# Designing a minibinder for a Corynebacterium HEPN domain protein

The site on the SAV-6107-like HEPN domain-containing protein from Corynebacterium posed a mixed chemical problem. Positively charged lysines and arginines lay among nonpolar phenylalanines and leucines, so a binder had to cover greasy surface right beside charges that are costly to remove from water.

Target sequence: MHTNTSVVSATVSRASSAEGKRDRFLAAADGFLAQAHEELEAGREDVALEQAYLAALRIAGAVCATSPTIRKRKRLPTSAWDKLAITGADGKRWAGTFRQYSALRGRVVSGIQREVPAARVAELLGETERFYEFARPDFGTGAPLVA

Starting sequence of the 73-residue minibinder: SEEVEDALEEIEELAESDPDEVPNAIEDFLDEYPDASEESLKTLKRILKRAGVTDARELLERIEELIEEHDDQ

Backbone model:
């Protein structure tokens, strides 16, 4: 039933905008993740840490872009992790995970901590890849039919 | 308007304190102010360039397209 064009257009336009925003954030995150893996293999752990953290920030943006809770808010926190935390229980859990890496990044950038263990970067990359999969659209309902 | 100017100032301050968050904030701005003036869009472009983030290219191109839409009117 498509006789009410104005209502359908507005709904589709708004959803399309949010999905476009999500997709742009996820594309950026994918690029940062690829770079982080390369830098870690090259032994540049501080660069890998930065790239992985940037990926996590963009994934948070993607989750927020399609969150009804964010859209209902009159005022939003400025921090990406605080915004993510109000999207729901899963968002709160992810925000808690990545706040610890925000602290690590701050110590590394300021020079207080000079060593960045490769194992810590690998942990962050693993968490960020799981977060990426959480943030992806639910593609499994139709995608496998493509041959 | 004063609300738009205040929002731009917040993004400018964010570019100094937390530049990595600037792309997220600009996307939020464009969502909230779809009728942003050409001057506001040019300000966003300057802020994004100054922030120096590595994923700015697609967002810069979107801002440029919006600026061109104003020029075509």
């Amino acid at each position: 039933m498509h006789t009410n064009t104005s209502v359908v257009s507005a709904t589709v336009s708004r959803a399309s905008s949010a999905e476009g925003k999500r997709d742009r954030f996820l594309a950026a995150a994918d690029g940062f993740l690829a770079q982080a893996h390369e830098e870690l293999e090259a032994g540049r752990e501080d660069v890998a840490l930065e790239q992985a953290y940037l990926a996590a920030l963009r994934i948070a943006g993607a989750v927020c872009a399609t969150s009804p809770t964010i859209r209902k808010r009159k005022r939003l926190p400025t921090s990406a992790w605080d915004k993510l935390a109000i999207t729901g229980a899963d968002g709160k859990r992810w925000a808690g995970t990545f706040r610890q890496y925000s602290a690590l990044r701050g110590r590394v950038v300021s020079g207080i901590q000079r060593e960045v263990p490769a194992a810590r970067v690998a942990e962050l990359l693993g968490e960020t890849e799981r977060f990426y999969e959480f943030a992806r659209p639910d593609f499994g309902t139709g995608a496998p039919l493509v041959a | 308007s004063e609300e738009v100017e205040d929002a731009l100032e917040e993004i400018e301050e964010l570019a100094e304190s937390d530049p990595d968050e600037v792309p997220n904030a600009i996307e939020d701005f464009l969502d909230e102010y779809p009728d942003a003036s050409e001057e506001s869009l040019k300000t966003l472009k300057r802020i994004l360039k100054r922030a120096g983030v590595t994923d700015a290219r697609e967002l810069l191109e979107r801002i440029e397209e919006l600026i061109e839409e104003h020029d075509d009117q």

Every structure and every effect on binding described here came from computation, not experiment. A script chose the substitutions, and each candidate was built on the running best and compared with it.

## 1. p.Asn24Ile

Asn24, in binder helix 2, lay against target Phe25 and hydrogen-bonded to the backbone of target Leu57. The p.Asn24Ile mutant was predicted to bind less avidly than the running best and was dropped. It had no reliable placement on the target, possibly because an isoleucine side chain cannot form that hydrogen bond.

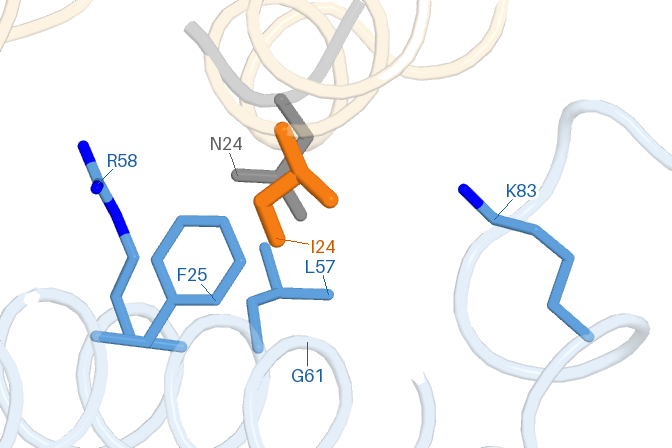
Binder p.Asn24Ile, with the old side chain gray, the new one orange, and target Phe25, Leu57, Arg58, Gly61 and Lys83 blue. The close-ups each come from a single predicted structure, whose polar contacts are dashed; the discussion ignores those that don't recur across predictions.

## 2. p.Glu32Gln and p.Asp72Ser

Neither Glu32 in binder helix 2 nor Asp72 in helix 4 touched the target consistently. Predicted binding after p.Glu32Gln and p.Asp72Ser was better than that of the running best, and both were carried forward.

The new residues made no stable contacts either. Elsewhere, binder Glu21 met target Ser79, binder Glu27 left target Lys21, and binder Asp20 lost both an unfavorable approach to target Glu50 and a backbone hydrogen bond to target Arg58. These shifts did not clearly explain the gain, and neither substitution could be credited alone.

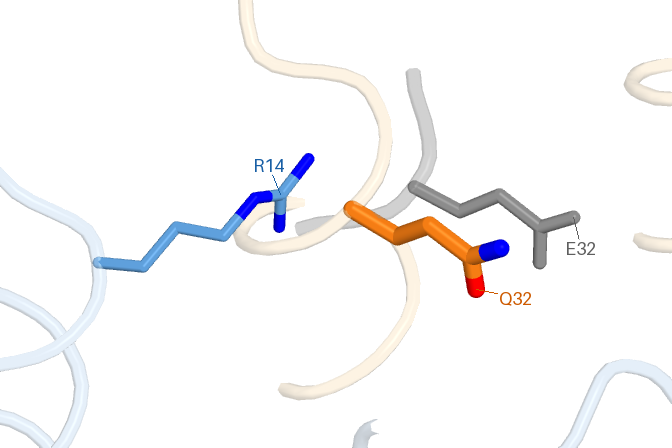
Binder p.Glu32Gln with target Arg14.

## 3. p.Glu27Trp

Glu27, in binder helix 2, formed a salt bridge with target Arg24 and rested on target Phe25. The p.Glu27Trp substitution was predicted to leave the binder far better able to bind, and it was kept.

Tryptophan lay against target Lys21, Arg24 and Phe25. Its broad ring probably suited the phenyl group and the hydrocarbon stems of the basic side chains well enough to outweigh the lost salt bridge. Among other changes, binder Asp28 reached target Leu76, binder Arg62 no longer sat near the like-charged target Arg24, and binder Asp20 regained both lost contacts.

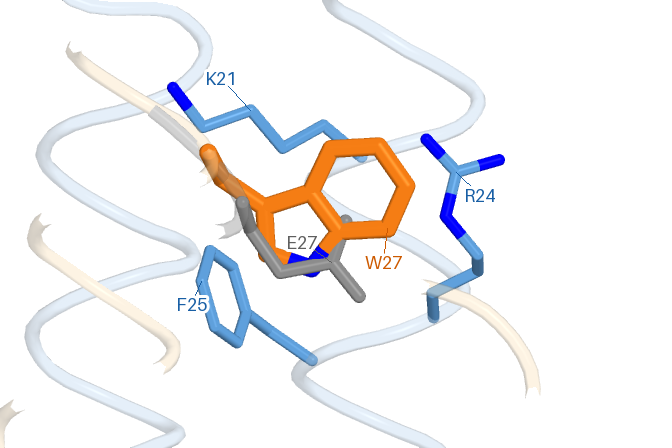
Binder p.Glu27Trp with target Lys21, Arg24 and Phe25.

## 4. p.Trp27Leu and p.Asp55Phe

Binder Trp27 covered target Lys21, Arg24 and Phe25, while Asp55, in a binder loop, touched target Phe32 and paired with target Arg58. With p.Trp27Leu and p.Asp55Phe, the binder was expected to bind much less strongly, and neither was kept. No dependable complex emerged. The smaller side chain at 27, the lost charge at 55, or both could have been responsible.

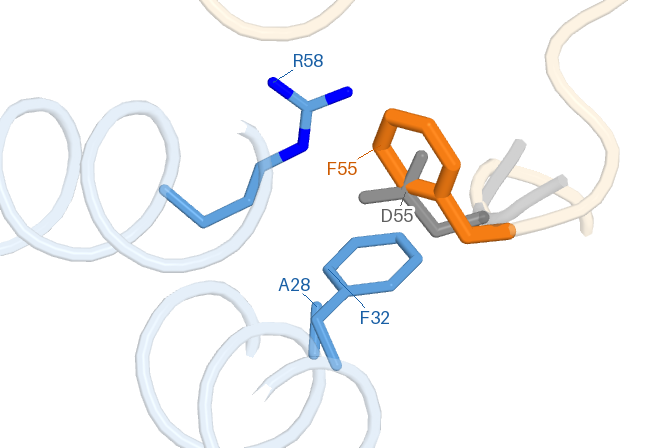
Binder p.Asp55Phe overlaid on the earlier design's pose, with target Ala28, Phe32 and Arg58.

## 5. p.Asp28Ala and p.Asp55Glu

Asp28, in binder helix 2, formed salt bridges with target Lys21 and Lys83, as binder Asp55 did with target Arg58. Modelled engagement by the variant carrying p.Asp28Ala and p.Asp55Glu waned sharply, and it was discarded. Its position on the target was uncertain. Alanine removed a charge and glutamate lengthened a side chain, but this candidate could not separate the effects.

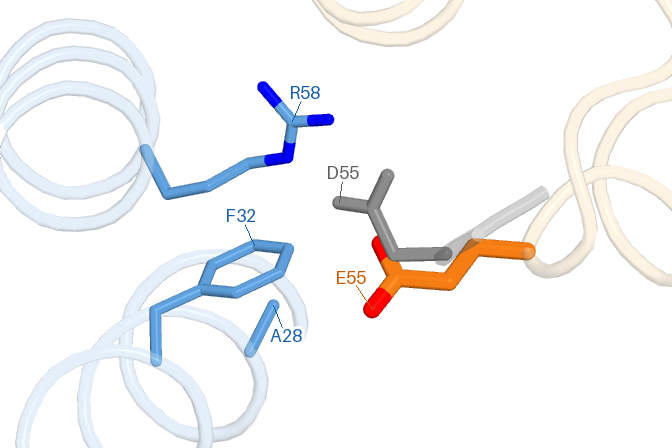
Binder p.Asp55Glu with target Ala28, Phe32 and Arg58.

## 6. p.Asn24Ile

Binder Asn24 by now hydrogen-bonded to target Arg58, in addition to its contacts with target Phe25 and the Leu57 backbone. On this background, the p.Asn24Ile mutant was predicted to bind far less avidly than the running best and was set aside. Isoleucine sat against target Phe25, Leu57, Arg58 and Gly61 without hydrogen bonds. As in candidate 1, nonpolar bulk seemed a poor exchange for an amide that satisfied the target's polar groups.

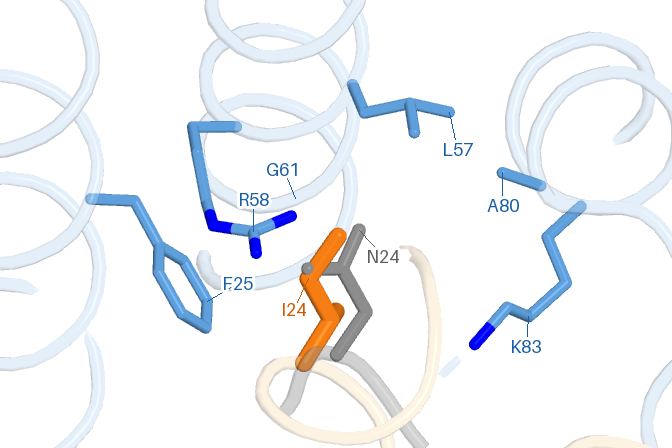
Binder p.Asn24Ile with target Phe25, Leu57, Arg58 and Gly61.

## 7. p.Glu58Leu

Glu58, in binder helix 4, lay along target Arg24 and formed a salt bridge with it. Computed binding after p.Glu58Leu was much worse than that of the running best, which stood. The variant could not be placed with confidence. Leucine offered nothing to the arginine's charge, which probably mattered here.

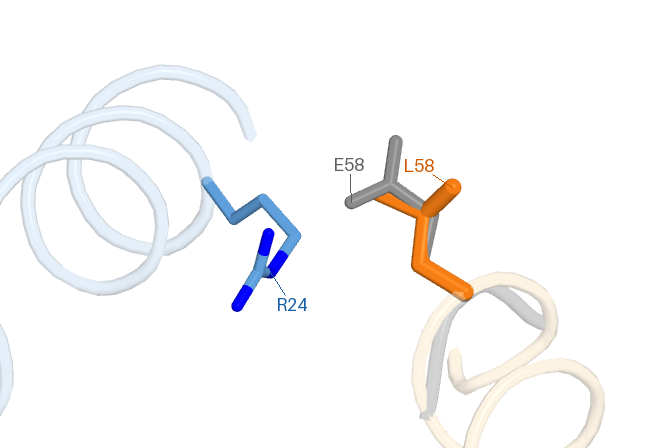
Binder p.Glu58Leu overlaid on the earlier design's pose, with target Arg24.

## 8. p.Asp20Glu and p.Glu21Leu

In binder helix 2, Asp20 paired with target Arg105, touched target Leu54, made a backbone hydrogen bond to target Arg58 and sat near target Glu50. Binder Glu21 touched target Leu57 and hydrogen-bonded to the backbone of target Ala80. Together, p.Asp20Glu and p.Glu21Leu were predicted to leave the binder far less able to bind and were dropped. No convincing bound arrangement was found. Altered reach at 20 or a lost hydrogen bond at 21 may have contributed.

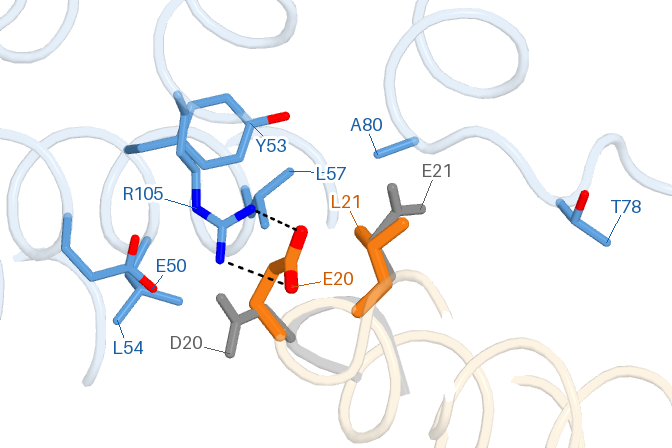
Binder p.Asp20Glu and p.Glu21Leu with target Glu50, Leu54, Leu57, Ala80 and Arg105.

## 9. p.Trp27Lys

Binder Trp27 rested on target Lys21, Arg24 and Phe25. With p.Trp27Lys, the binder was expected to bind much less strongly, so tryptophan stayed. The model gave no trustworthy placement. Lysine probably both sacrificed the ring's broad contact and brought positive charge to an already basic patch.

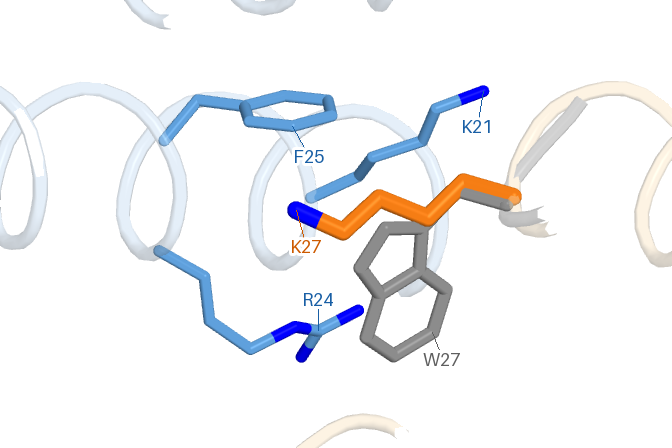
Binder p.Trp27Lys overlaid on the earlier design's pose, with target Lys21, Arg24 and Phe25.

## 10. p.Glu10Trp

Glu10, in binder helix 1, only grazed Arg75 and Thr78 in a target loop. Predicted engagement by the p.Glu10Trp variant fell steeply, and it was discarded. Its binding geometry was unresolved. Such slight contacts did not explain so large a loss, although crowding or weaker attraction to the basic loop was possible.

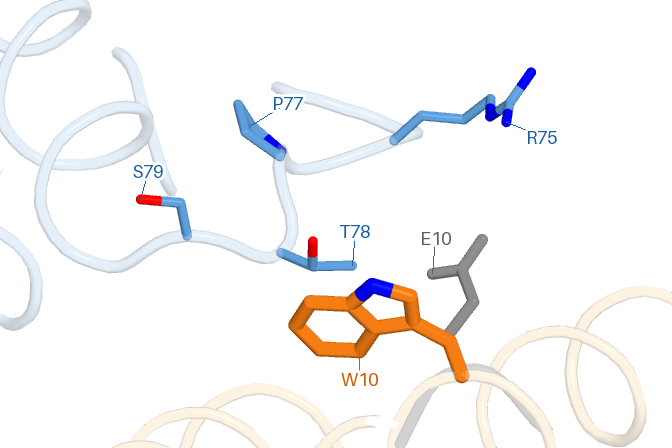
Binder p.Glu10Trp overlaid on the earlier design's pose, with target Arg75, Pro77, Thr78 and Ser79.

## 11. p.Thr54Pro

Thr54, in a binder loop, just brushed target Phe32. The p.Thr54Pro mutant was predicted to bind more avidly than the running best and replaced it. Proline nestled against target Phe32 and Leu54. Its nonpolar ring probably suited this patch, and it may also have stiffened the loop carrying binder Asp55.

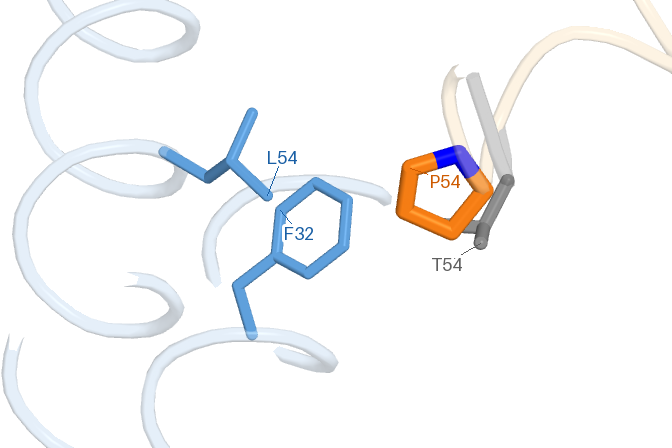
Binder p.Thr54Pro with target Phe32 and Leu54.

## 12. p.Asp28Asn

Binder Asp28 formed salt bridges with target Lys21 and Lys83 and touched target Leu76. Modelled binding after p.Asp28Asn was far worse than that of the running best, so aspartate stayed. Asparagine made only a hydrogen bond to target Lys21. Because the two side chains are nearly the same size, the loss pointed to a need for negative charge between the lysines.

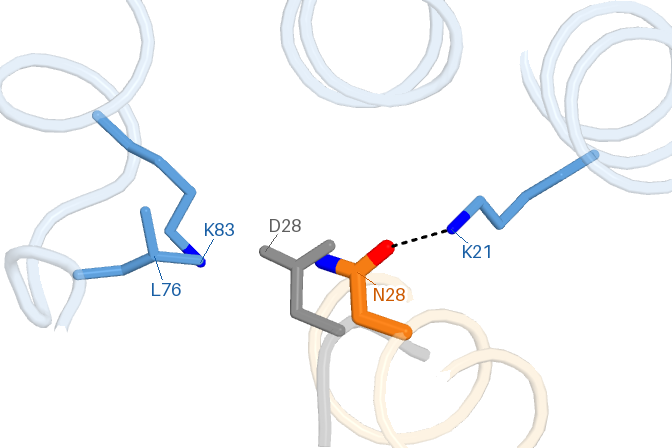
Binder p.Asp28Asn with target Lys21, Leu76 and Lys83.

## 13. p.Ala25Glu

Ala25, in binder helix 2, made marginal contact with target Lys83. The p.Ala25Glu substitution was predicted to leave the binder much less able to bind and was not kept. Glutamate gained a salt bridge with target Lys83, but the binder shifted: its Leu14, Trp27 and Asp28 lost contact with target Thr78, Lys21 and Leu76, respectively. Accommodating the longer side chain apparently cost more than the ion pair returned.

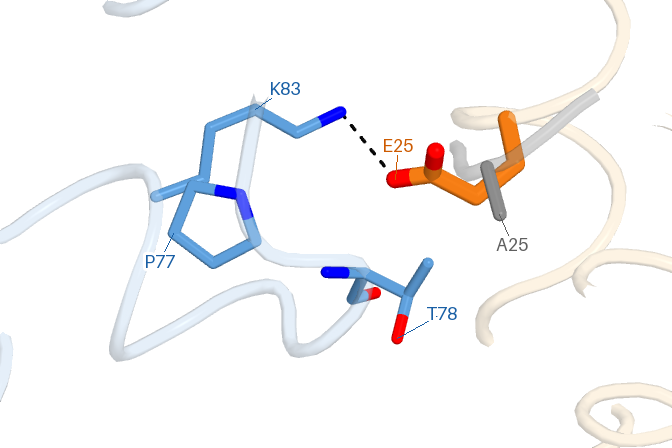
Binder p.Ala25Glu with target Pro77, Thr78 and Lys83.

## 14. p.Leu14His and p.Trp27Glu

Leu14, in binder helix 1, leaned on target Thr78, and binder Trp27 covered target Lys21, Arg24 and Phe25. With p.Leu14His and p.Trp27Glu, the binder was expected to bind far less strongly, and both were dropped. No reliable complex was obtained. Reversing candidate 3 probably hurt, but the histidine's share remained unknown.

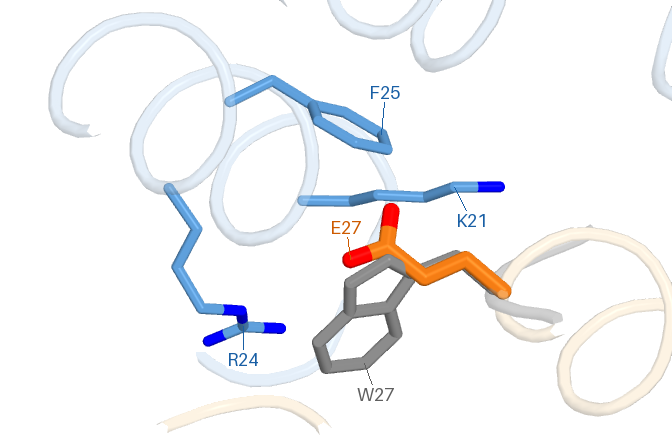
Binder p.Trp27Glu overlaid on the earlier design's pose, with target Lys21, Arg24 and Phe25.

## 15. p.Asp55Gln

Binder Asp55 lay against target Phe32 and formed a salt bridge with target Arg58. Computed engagement by the p.Asp55Gln variant waned greatly, and it was set aside. Its placement was uncertain. Glutamine is both neutral and longer, and either difference could have disturbed the pairing with arginine.

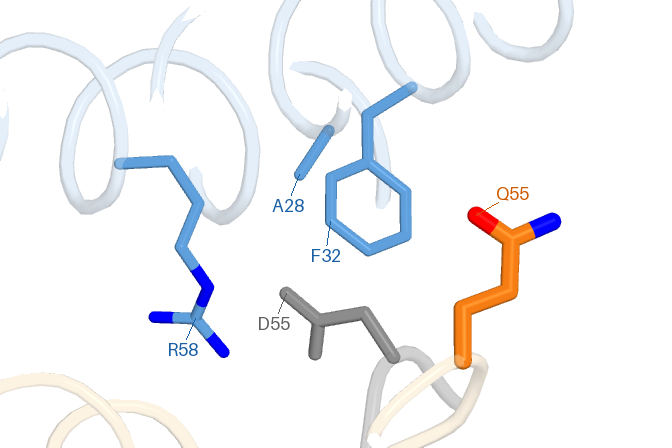
Binder p.Asp55Gln overlaid on the earlier design's pose, with target Ala28, Phe32 and Arg58.

## 16. p.Asp55Glu

Binder Asp55, still in contact with target Phe32 and Arg58, was lengthened by one methylene group. The p.Asp55Glu mutant was predicted to bind far less avidly than the running best and was dropped. Glutamate retained both the packing and the salt bridge, so the contacts did not explain the loss. Every replacement tried here was larger, suggesting that aspartate's short reach mattered.

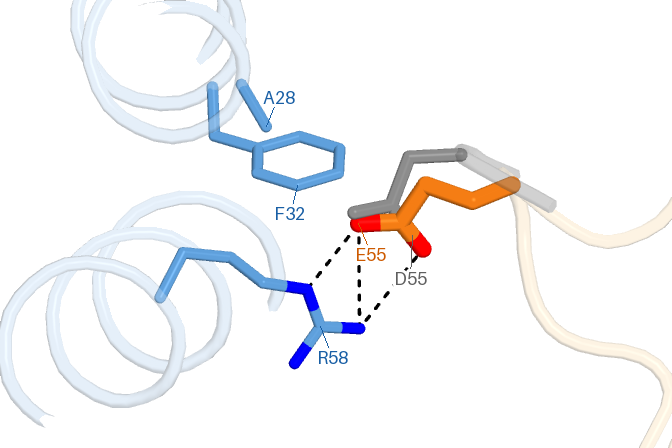
Binder p.Asp55Glu with target Ala28, Phe32 and Arg58.

## The final design and the target's preferences

Candidate 11 was the overall best, carrying p.Glu27Trp, p.Glu32Gln, p.Thr54Pro and p.Asp72Ser. Its interface was confidently modelled, and its predicted binding was far better than that of the starting design.

Final sequence: SEEVEDALEEIEELAESDPDEVPNAIWDFLDQYPDASEESLKTLKRILKRAGVPDARELLERIEELIEEHDSQ

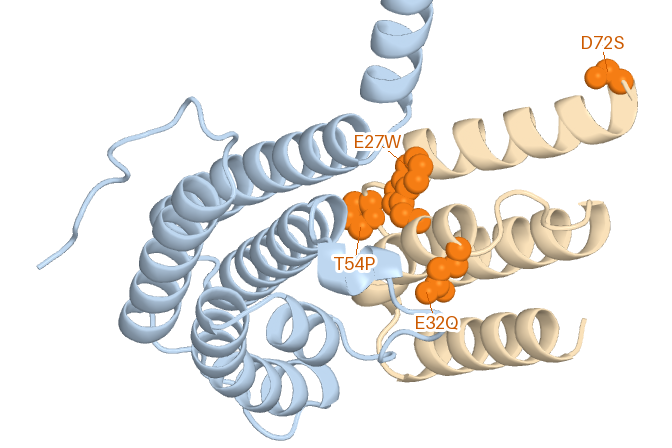
The whole final complex, with the target pale blue, the binder pale orange, and side chains that differ from the start as orange spheres.

The predictions favored an interface carried by binder helix 2 and supported by the loop at 54 and 55. They rewarded a large aromatic side chain at binder position 27, over target Lys21, Arg24 and Phe25, and proline at binder position 54, against target Phe32 and Leu54.

Around these, they favored binder Asp28 between target Lys21 and Lys83, the short binder Asp55 at target Arg58, binder Glu58 at target Arg24, and a hydrogen-bonding amide at binder position 24. Binder Leu14, Asp20, Glu21, Pro23 and Asp31 also made contacts, as did Gln32, which by the end reached target Lys74 and Leu76, but none was tested alone.

The predictions argued against neutralizing the paired acids, trading hydrogen bonds for nonpolar bulk, putting positive charge at binder position 27, or enlarging binder residues 10, 25 and 55. Even a new salt bridge was disfavored when it came with a shift that broke the surrounding packing.